User: My target is the tRNA-binding domain of the Mesomycoplasma hyopneumoniae phenylalanine--tRNA ligase beta subunit: LNEISGIKFGQILEIRKNPEADNLWICKVQFADKIREIQTTAKNVIENKQVLAFIPGSKSGNTTFLAKKLRGHISEGMLISAAELGFNKHLLNSELDQGVLVFDPIFDLESNPLK

My starting nanobody is: DVQLVESGGGLVQPGGSLRLSCAASGFTISTYSMGWFRQAPGKEREFIGAISWFSGFAYYAVSEKGRFTISRDNSKNTLYLQMNSLRPEDTAVYYCAAGEGYDGFFEPEDMDYWGQGTLVTVSS

Computed backbone of the complex, before any changes:
């Protein structure tokens, strides 16, 4: 399993559709340090909910996350599902297999999700 | 010039196993979200699972319940689907697909490249 590091809590401020893709959403996400736009295919993103994300500098195994253009728009992160946190993906049934982790906005954005 | 070529399909008895391969050429699979779909006669194309371009973790549709495993070998530019405990209802044409950019494309219309498919028949 890949080790991960450098992930952050974020809070979704706005969601809009990527006009160049049928199934990509652009989320404006507030982090402790700044707002980032992050694209996702997840259907369960909701404004004002909190998420976990890889951001530039986050790591998975030997790979470091870098911002990437997706369908004409930059994506400055990747929203995290249970699989990326090492949960058994075969026991995480339909609700989590097709979506990202979503929380009520109770977390301090400066806190370390991996603690 | 871009191609995805599936192989490994065939006739297998119930309870058997198959490993499908999807060899990519014309692009590097480590920069794409890649996944497997299948389509049985008379049914809509069904998502099986995909592997994240960044994290390398795989996602699976609920219906497979741990019988299938997706992996990739970036050095061989190849995606794999290991299928165990096969049942007659697994009979379908199996497709691999790749979408530029984001992980987790679950809709066929979001994929940029498709293989031609490989037939898996599970029958006595």
């Amino acid at each position: 399993l890949n080790e991960i590091s450098g992930i952050k809590f974020g809070q979704i401020l706005e969601i809009r559709k990527n006009p160049e893709a049928d199934n990509l959403w652009i989320c404006k996400v507030q982090f402790a340090d700044k707002i980032r736009e992050i694209q996702t295919t997840a259907k369960n993103v909701i404004e004002n909910k909190q998420v976990l994300a890889f951001i530039p500098g986050s790591k998975s195994g030997n790979t470091t996350f870098l911002a990437k253009k997706l369908r004409g728009h930059i994506s400055e992160g990747m929203l995290i599902s249970a699989a990326e946190l090492g949960f058994n993906k075969h026991l995480l049934n339909s609700e989590l297999d097709q979506g990202v982790l979503v929380f009520d906005p109770i977390f301090d954005l400066e806190s370390n999700p991996l603690k | 010039d871009v191609q995805l070529v599936e192989s490994g399909g065939g006739l297998v008895q119930p309870g058997g196993s198959l490993r499908l391969s999807c060899a990519a050429s014309g692009f590097t699979i480590s920069t794409y979200s890649m996944g497997w779909f299948r389509q049985a006669p008379g049914k809509e194309r069904e998502f099986i699972g995909a592997i994240s371009w960044f994290s390398g973790f795989a996602y699976y549709a609920v219906s497979e319940k741990g019988r299938f495993t997706i992996s990739r070998d970036n050095s061989k530019n190849t995606l794999y689907l290991q299928m165990n405990s096969l049942r007659p209802e697994d009979t379908a044409v199996y497709y691999c697909a790749a979408g530029e950019g984001y992980d987790g494309f679950f809709e066929p219309e979001d994929m940029d490249y498709w293989g031609q498919g490989t037939l898996v028949t599970v029958s006595s």

How does it sit?

Expert: All structures and outcomes here come from computational prediction, not measurement. Numbering is sequential along each chain, rather than by an antibody scheme.

In CDR2, binder F54 nestles among target F54, F65, M78 and their neighbours, while binder W53 lies against target F65 and K68. Binder S55 and Y59 hydrogen-bond to target E84. In CDR3, binder D103 hydrogen-bonds to target T41, and binder E107 and D112 form salt bridges with target K43 and R71, respectively.

User: Would ordering W53Y give me a better binder than I have now?

Expert: No, the prediction is an equivalent binder. The smaller tyrosine only grazes target F65 and K68, but the pose shifts and adds contacts with target K89, which may compensate. The starting design remains the current lead.

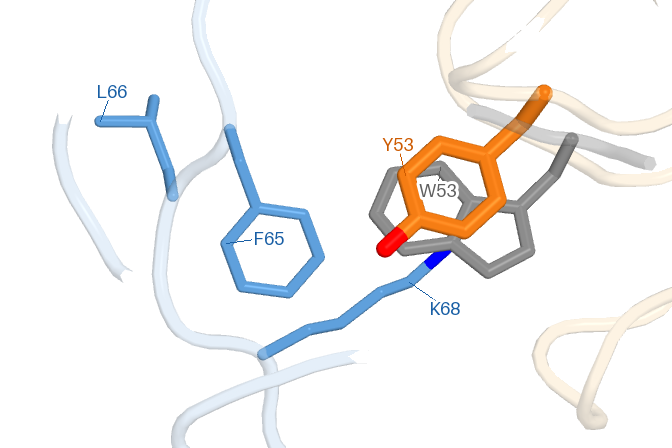
W53Y beside target F65, L66 and K68, with the old side chain gray, the new one orange and target residues blue. In every panel, a dashed line is a polar contact in that particular model; the text goes by what most predictions agree on, which may be fewer bonds.

User: Would F57L disrupt binding to the target?

Expert: No, predicted binding looks undisturbed. This CDR2 phenylalanine rests against target N2, A83 and E84, whereas leucine keeps only E84. The shifted binder picks up target L91 and L96 elsewhere, perhaps offsetting the loss. F57 stays.

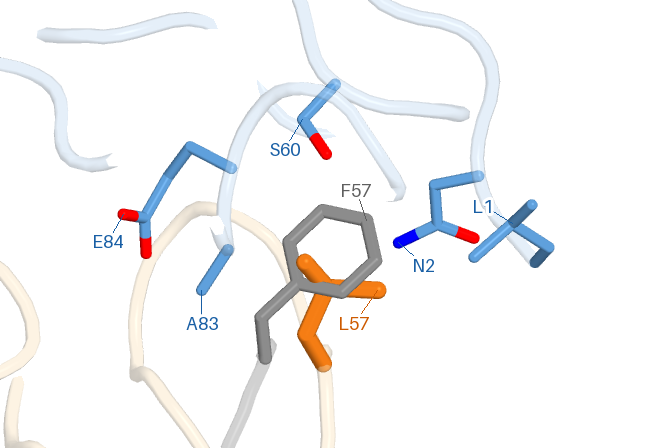
F57L with target N2, A83 and E84.

User: I'm worried E109H might wreck binding. Should I be?

Expert: No, it is predicted to leave binding alone. The CDR3 glutamate has no steady partner, while histidine hydrogen-bonds to target N23. Other contacts come and go as the pose shifts, so the new bond brings no net advantage and E109 stays.

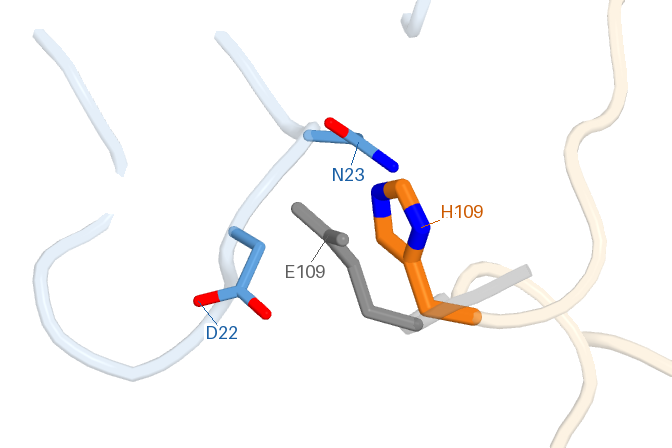
E109H near target D22 and N23.

User: Tag the S52I design with one of: better, worse, tie.

Expert: Better, as predicted. Serine in this CDR2 position scarcely reaches target M78, while isoleucine presses against both M78 and E84. A larger nonpolar side chain plausibly suits the methionine, though the pose also shifts. This design becomes the current lead.

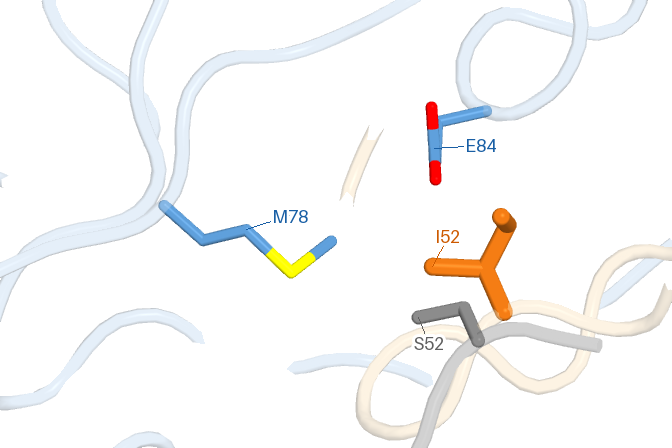
S52I with target M78 and E84.

User: Would you expect Y102S to destabilise the binder–target complex?

Expert: No, its expected stability stays the same. The CDR3 tyrosine leans on target T41, which serine only brushes. The ring therefore seems dispensable, but the current lead is unchanged.

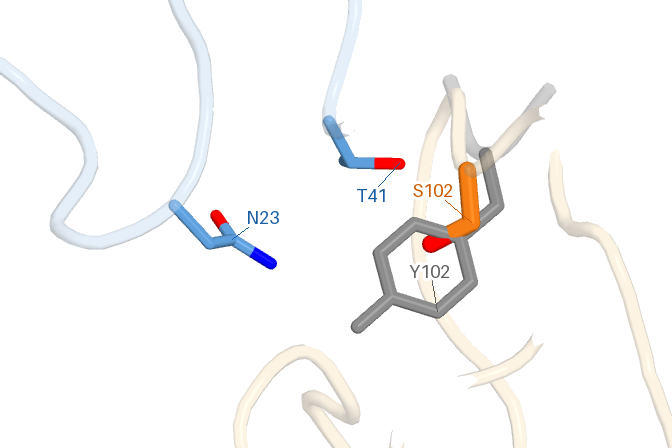
Y102S near target N23 and T41.

User: Would ordering E100D get me a better binder?

Expert: No, an equivalent one is predicted. The CDR3 glutamate forms a salt bridge with target R71, and the shorter aspartate pairs with target K68 instead. Both touch target L70, so either acid seems to suit this basic patch. E100 stays.

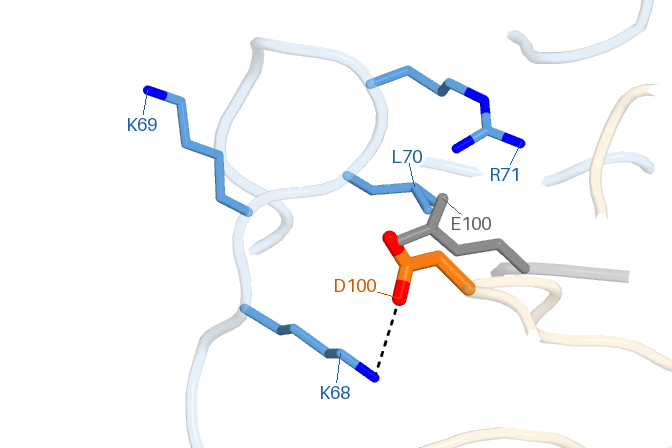
E100D with target K68, L70 and R71.

User: Would E100W disrupt binding?

Expert: Yes, predicted binding is severely disrupted, and the replacement is dropped. Tryptophan is bulky and cannot reproduce glutamate's salt bridge to target R71. Either feature could matter, but the binder cannot be placed reliably, so the cause is uncertain.

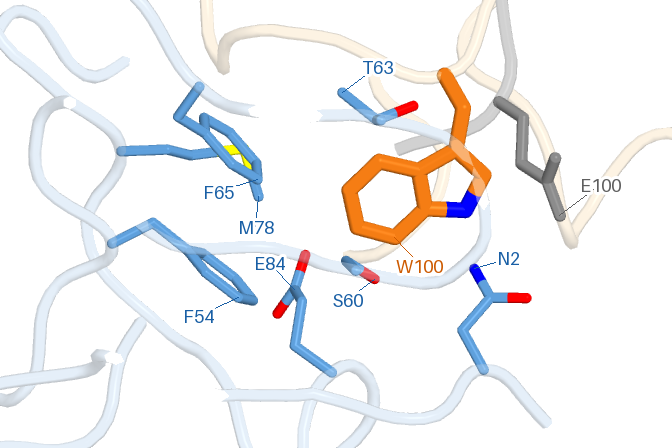
E100W, with the old binder laid onto the new pose near target F54, F65 and M78.

User: I'm worried F54D might wreck binding. Should I be?

Expert: Yes, binding is predicted to worsen. The binder's phenylalanine fills the site around target F54, F65 and M78. Aspartate instead pairs with target K68 in a different pose, probably because a charge fits poorly in that nonpolar site. The current lead stands.

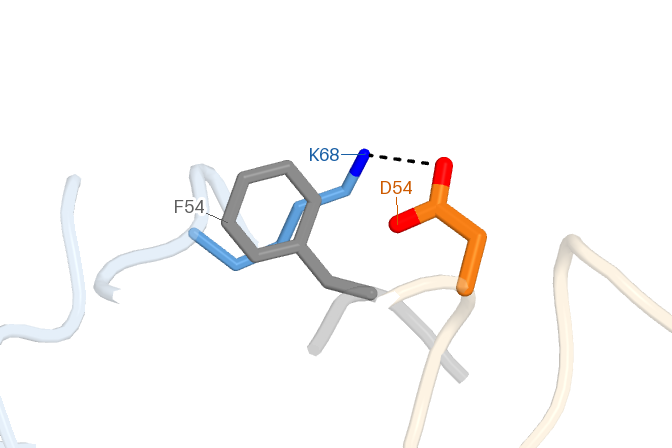
F54D, with the old binder laid onto the new pose beside target K68.

User: How would you tag F54I: better, worse or tie?

Expert: Worse, by prediction. Isoleucine also leaves the phenylalanine's site, landing on target A83 and E84 in a different pose. Hydrophobicity alone appears insufficient, suggesting that the ring's size and flat shape matter. Binder F54 stays.

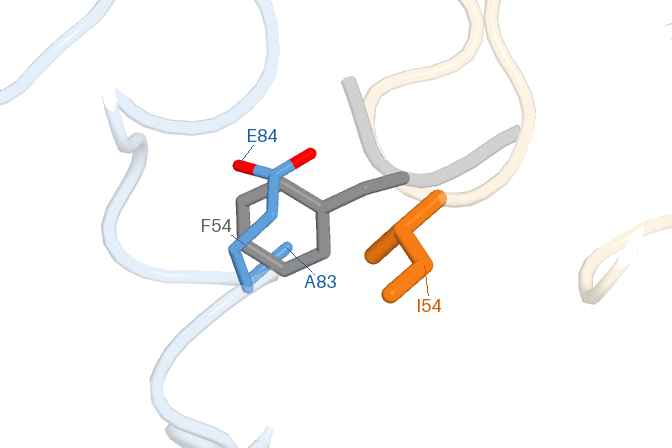
F54I, with the old binder laid onto the new pose beside target A83 and E84.

User: Would you expect D103W to destabilise the complex?

Expert: Yes, a large destabilisation is expected. This CDR3 aspartate hydrogen-bonds to target T40 and T41 and touches target M78. With tryptophan, no dependable pose emerges. Losing a compact hydrogen-bond acceptor is a plausible cause, and D103 is kept.

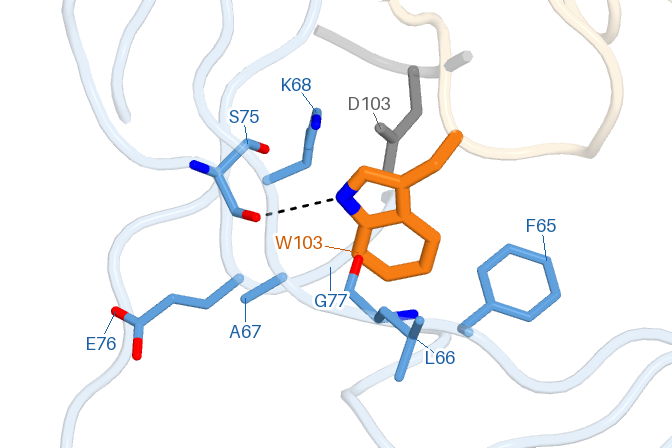
D103W, with the old binder laid onto the new pose near target F65, K68 and E76.

User: Would ordering S33N improve on what I have now?

Expert: No, it gives a worse predicted binder, so S33 stays. Neither residue at this CDR1 position holds a steady target contact. The effect may be indirect: the pose shifts, binder I52 loses target M78, and binder S55 loses its hydrogen bond to target S60.

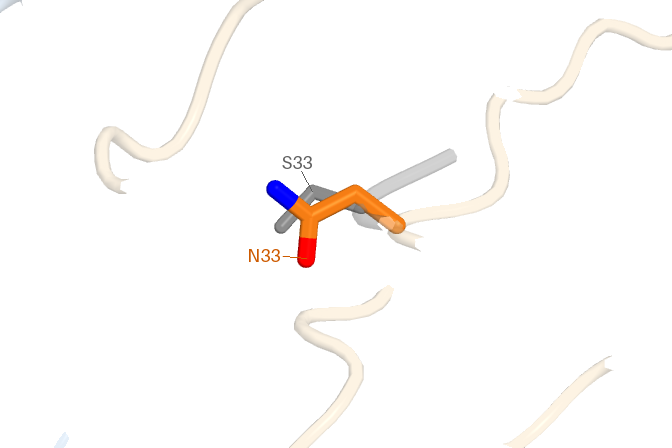
S33N, with no target residue close enough to be drawn.

User: Would F105K disrupt binding to the target?

Expert: No, it greatly enhances predicted binding. The CDR3 phenylalanine lies against target D97 and Q98, whereas lysine rests on target L96, and binder D103 gains a backbone hydrogen bond to target T41. A positive charge might suit this acidic loop, but no salt bridge appears, and the contacts do not explain so large a gain. The current lead now carries S52I and F105K.

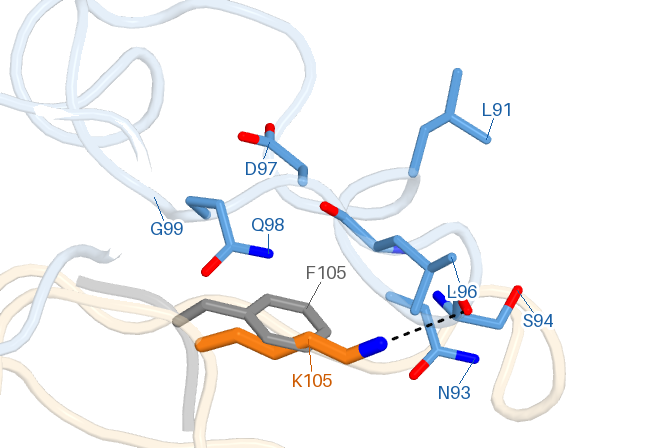
F105K beside target L96, D97 and Q98.

User: Should I worry that Y102V might wreck binding?

Expert: No, it is predicted to enhance it. Valine keeps tyrosine's contact with target T41 using much less bulk, which serine could not manage. A compact nonpolar fit may be the benefit, even though binder E100 loses its salt bridge to target R71. Y102V joins the current lead.

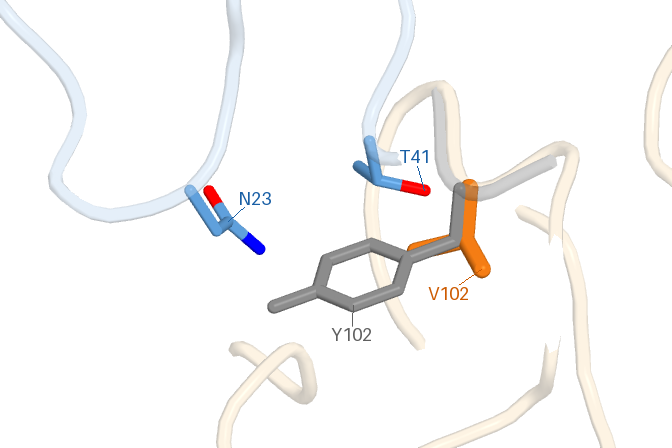
Y102V near target N23 and T41.

User: Tag the reversal, K105F: better, worse or tie.

Expert: A predicted tie, so K105 stays. In the current lead, lysine only skims target S94, Q98 and G99, while phenylalanine lies along target E95 through G99. Lysine's earlier advantage does not recur with binder V102 present, so it may depend on the surrounding CDR3 sequence.

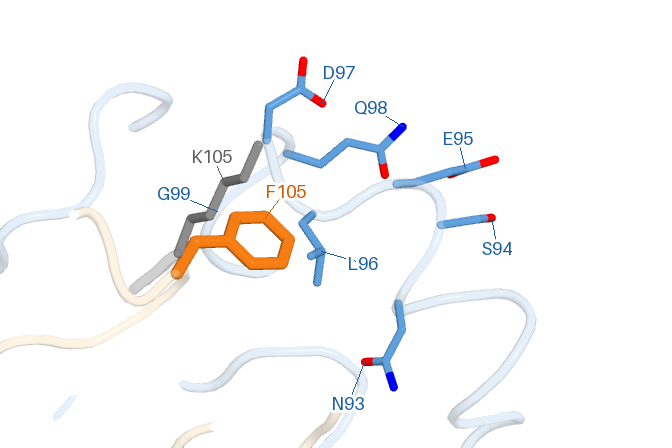
K105F along target N93 through G99.

User: Would you expect V102T to destabilise the complex?

Expert: No, modelled stability is about the same. Threonine resembles valine in shape but is more polar, and makes only faint contact with target T41. The salt bridge from binder E100 to target R71 returns, as does a hydrogen bond from binder G104 to target T41, possibly balancing that loss. V102 stays.

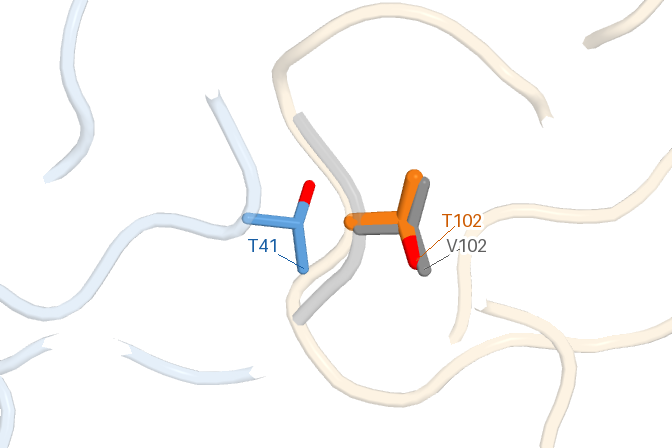
V102T beside target T41.

User: Which design is best overall?

Expert: The one carrying S52I, Y102V and F105K. It is predicted to be far better than the start, with moderate confidence in its interface: DVQLVESGGGLVQPGGSLRLSCAASGFTISTYSMGWFRQAPGKEREFIGAIIWFSGFAYYAVSEKGRFTISRDNSKNTLYLQMNSLRPEDTAVYYCAAGEGVDGKFEPEDMDYWGQGTLVTVSS

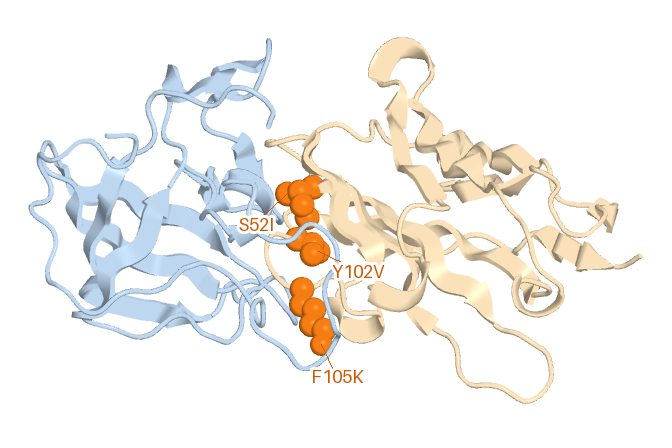
The final complex, with the target pale blue, the binder pale orange and side chains that differ from the start as orange spheres.

User: What does this target want from a binder?

Expert: The predictions favor an aromatic ring at binder position 54 against target F54 and F65, supported by a nonpolar side chain at 52 against target M78. In CDR3, they favor aspartate at 103 for hydrogen bonds to target T40 and T41, an acid at 100 near target K68, L70 and R71, and a small branched residue, valine or threonine, at 102.

Lysine at binder 105 helps alongside Y102, but phenylalanine does as well alongside V102. Binder positions 53, 57 and 109 each tolerate the one alternative tried. The predictions argue against tryptophan at 100 or 103, aspartate or isoleucine at 54, and asparagine at 33, even though that position has no steady contact with the target.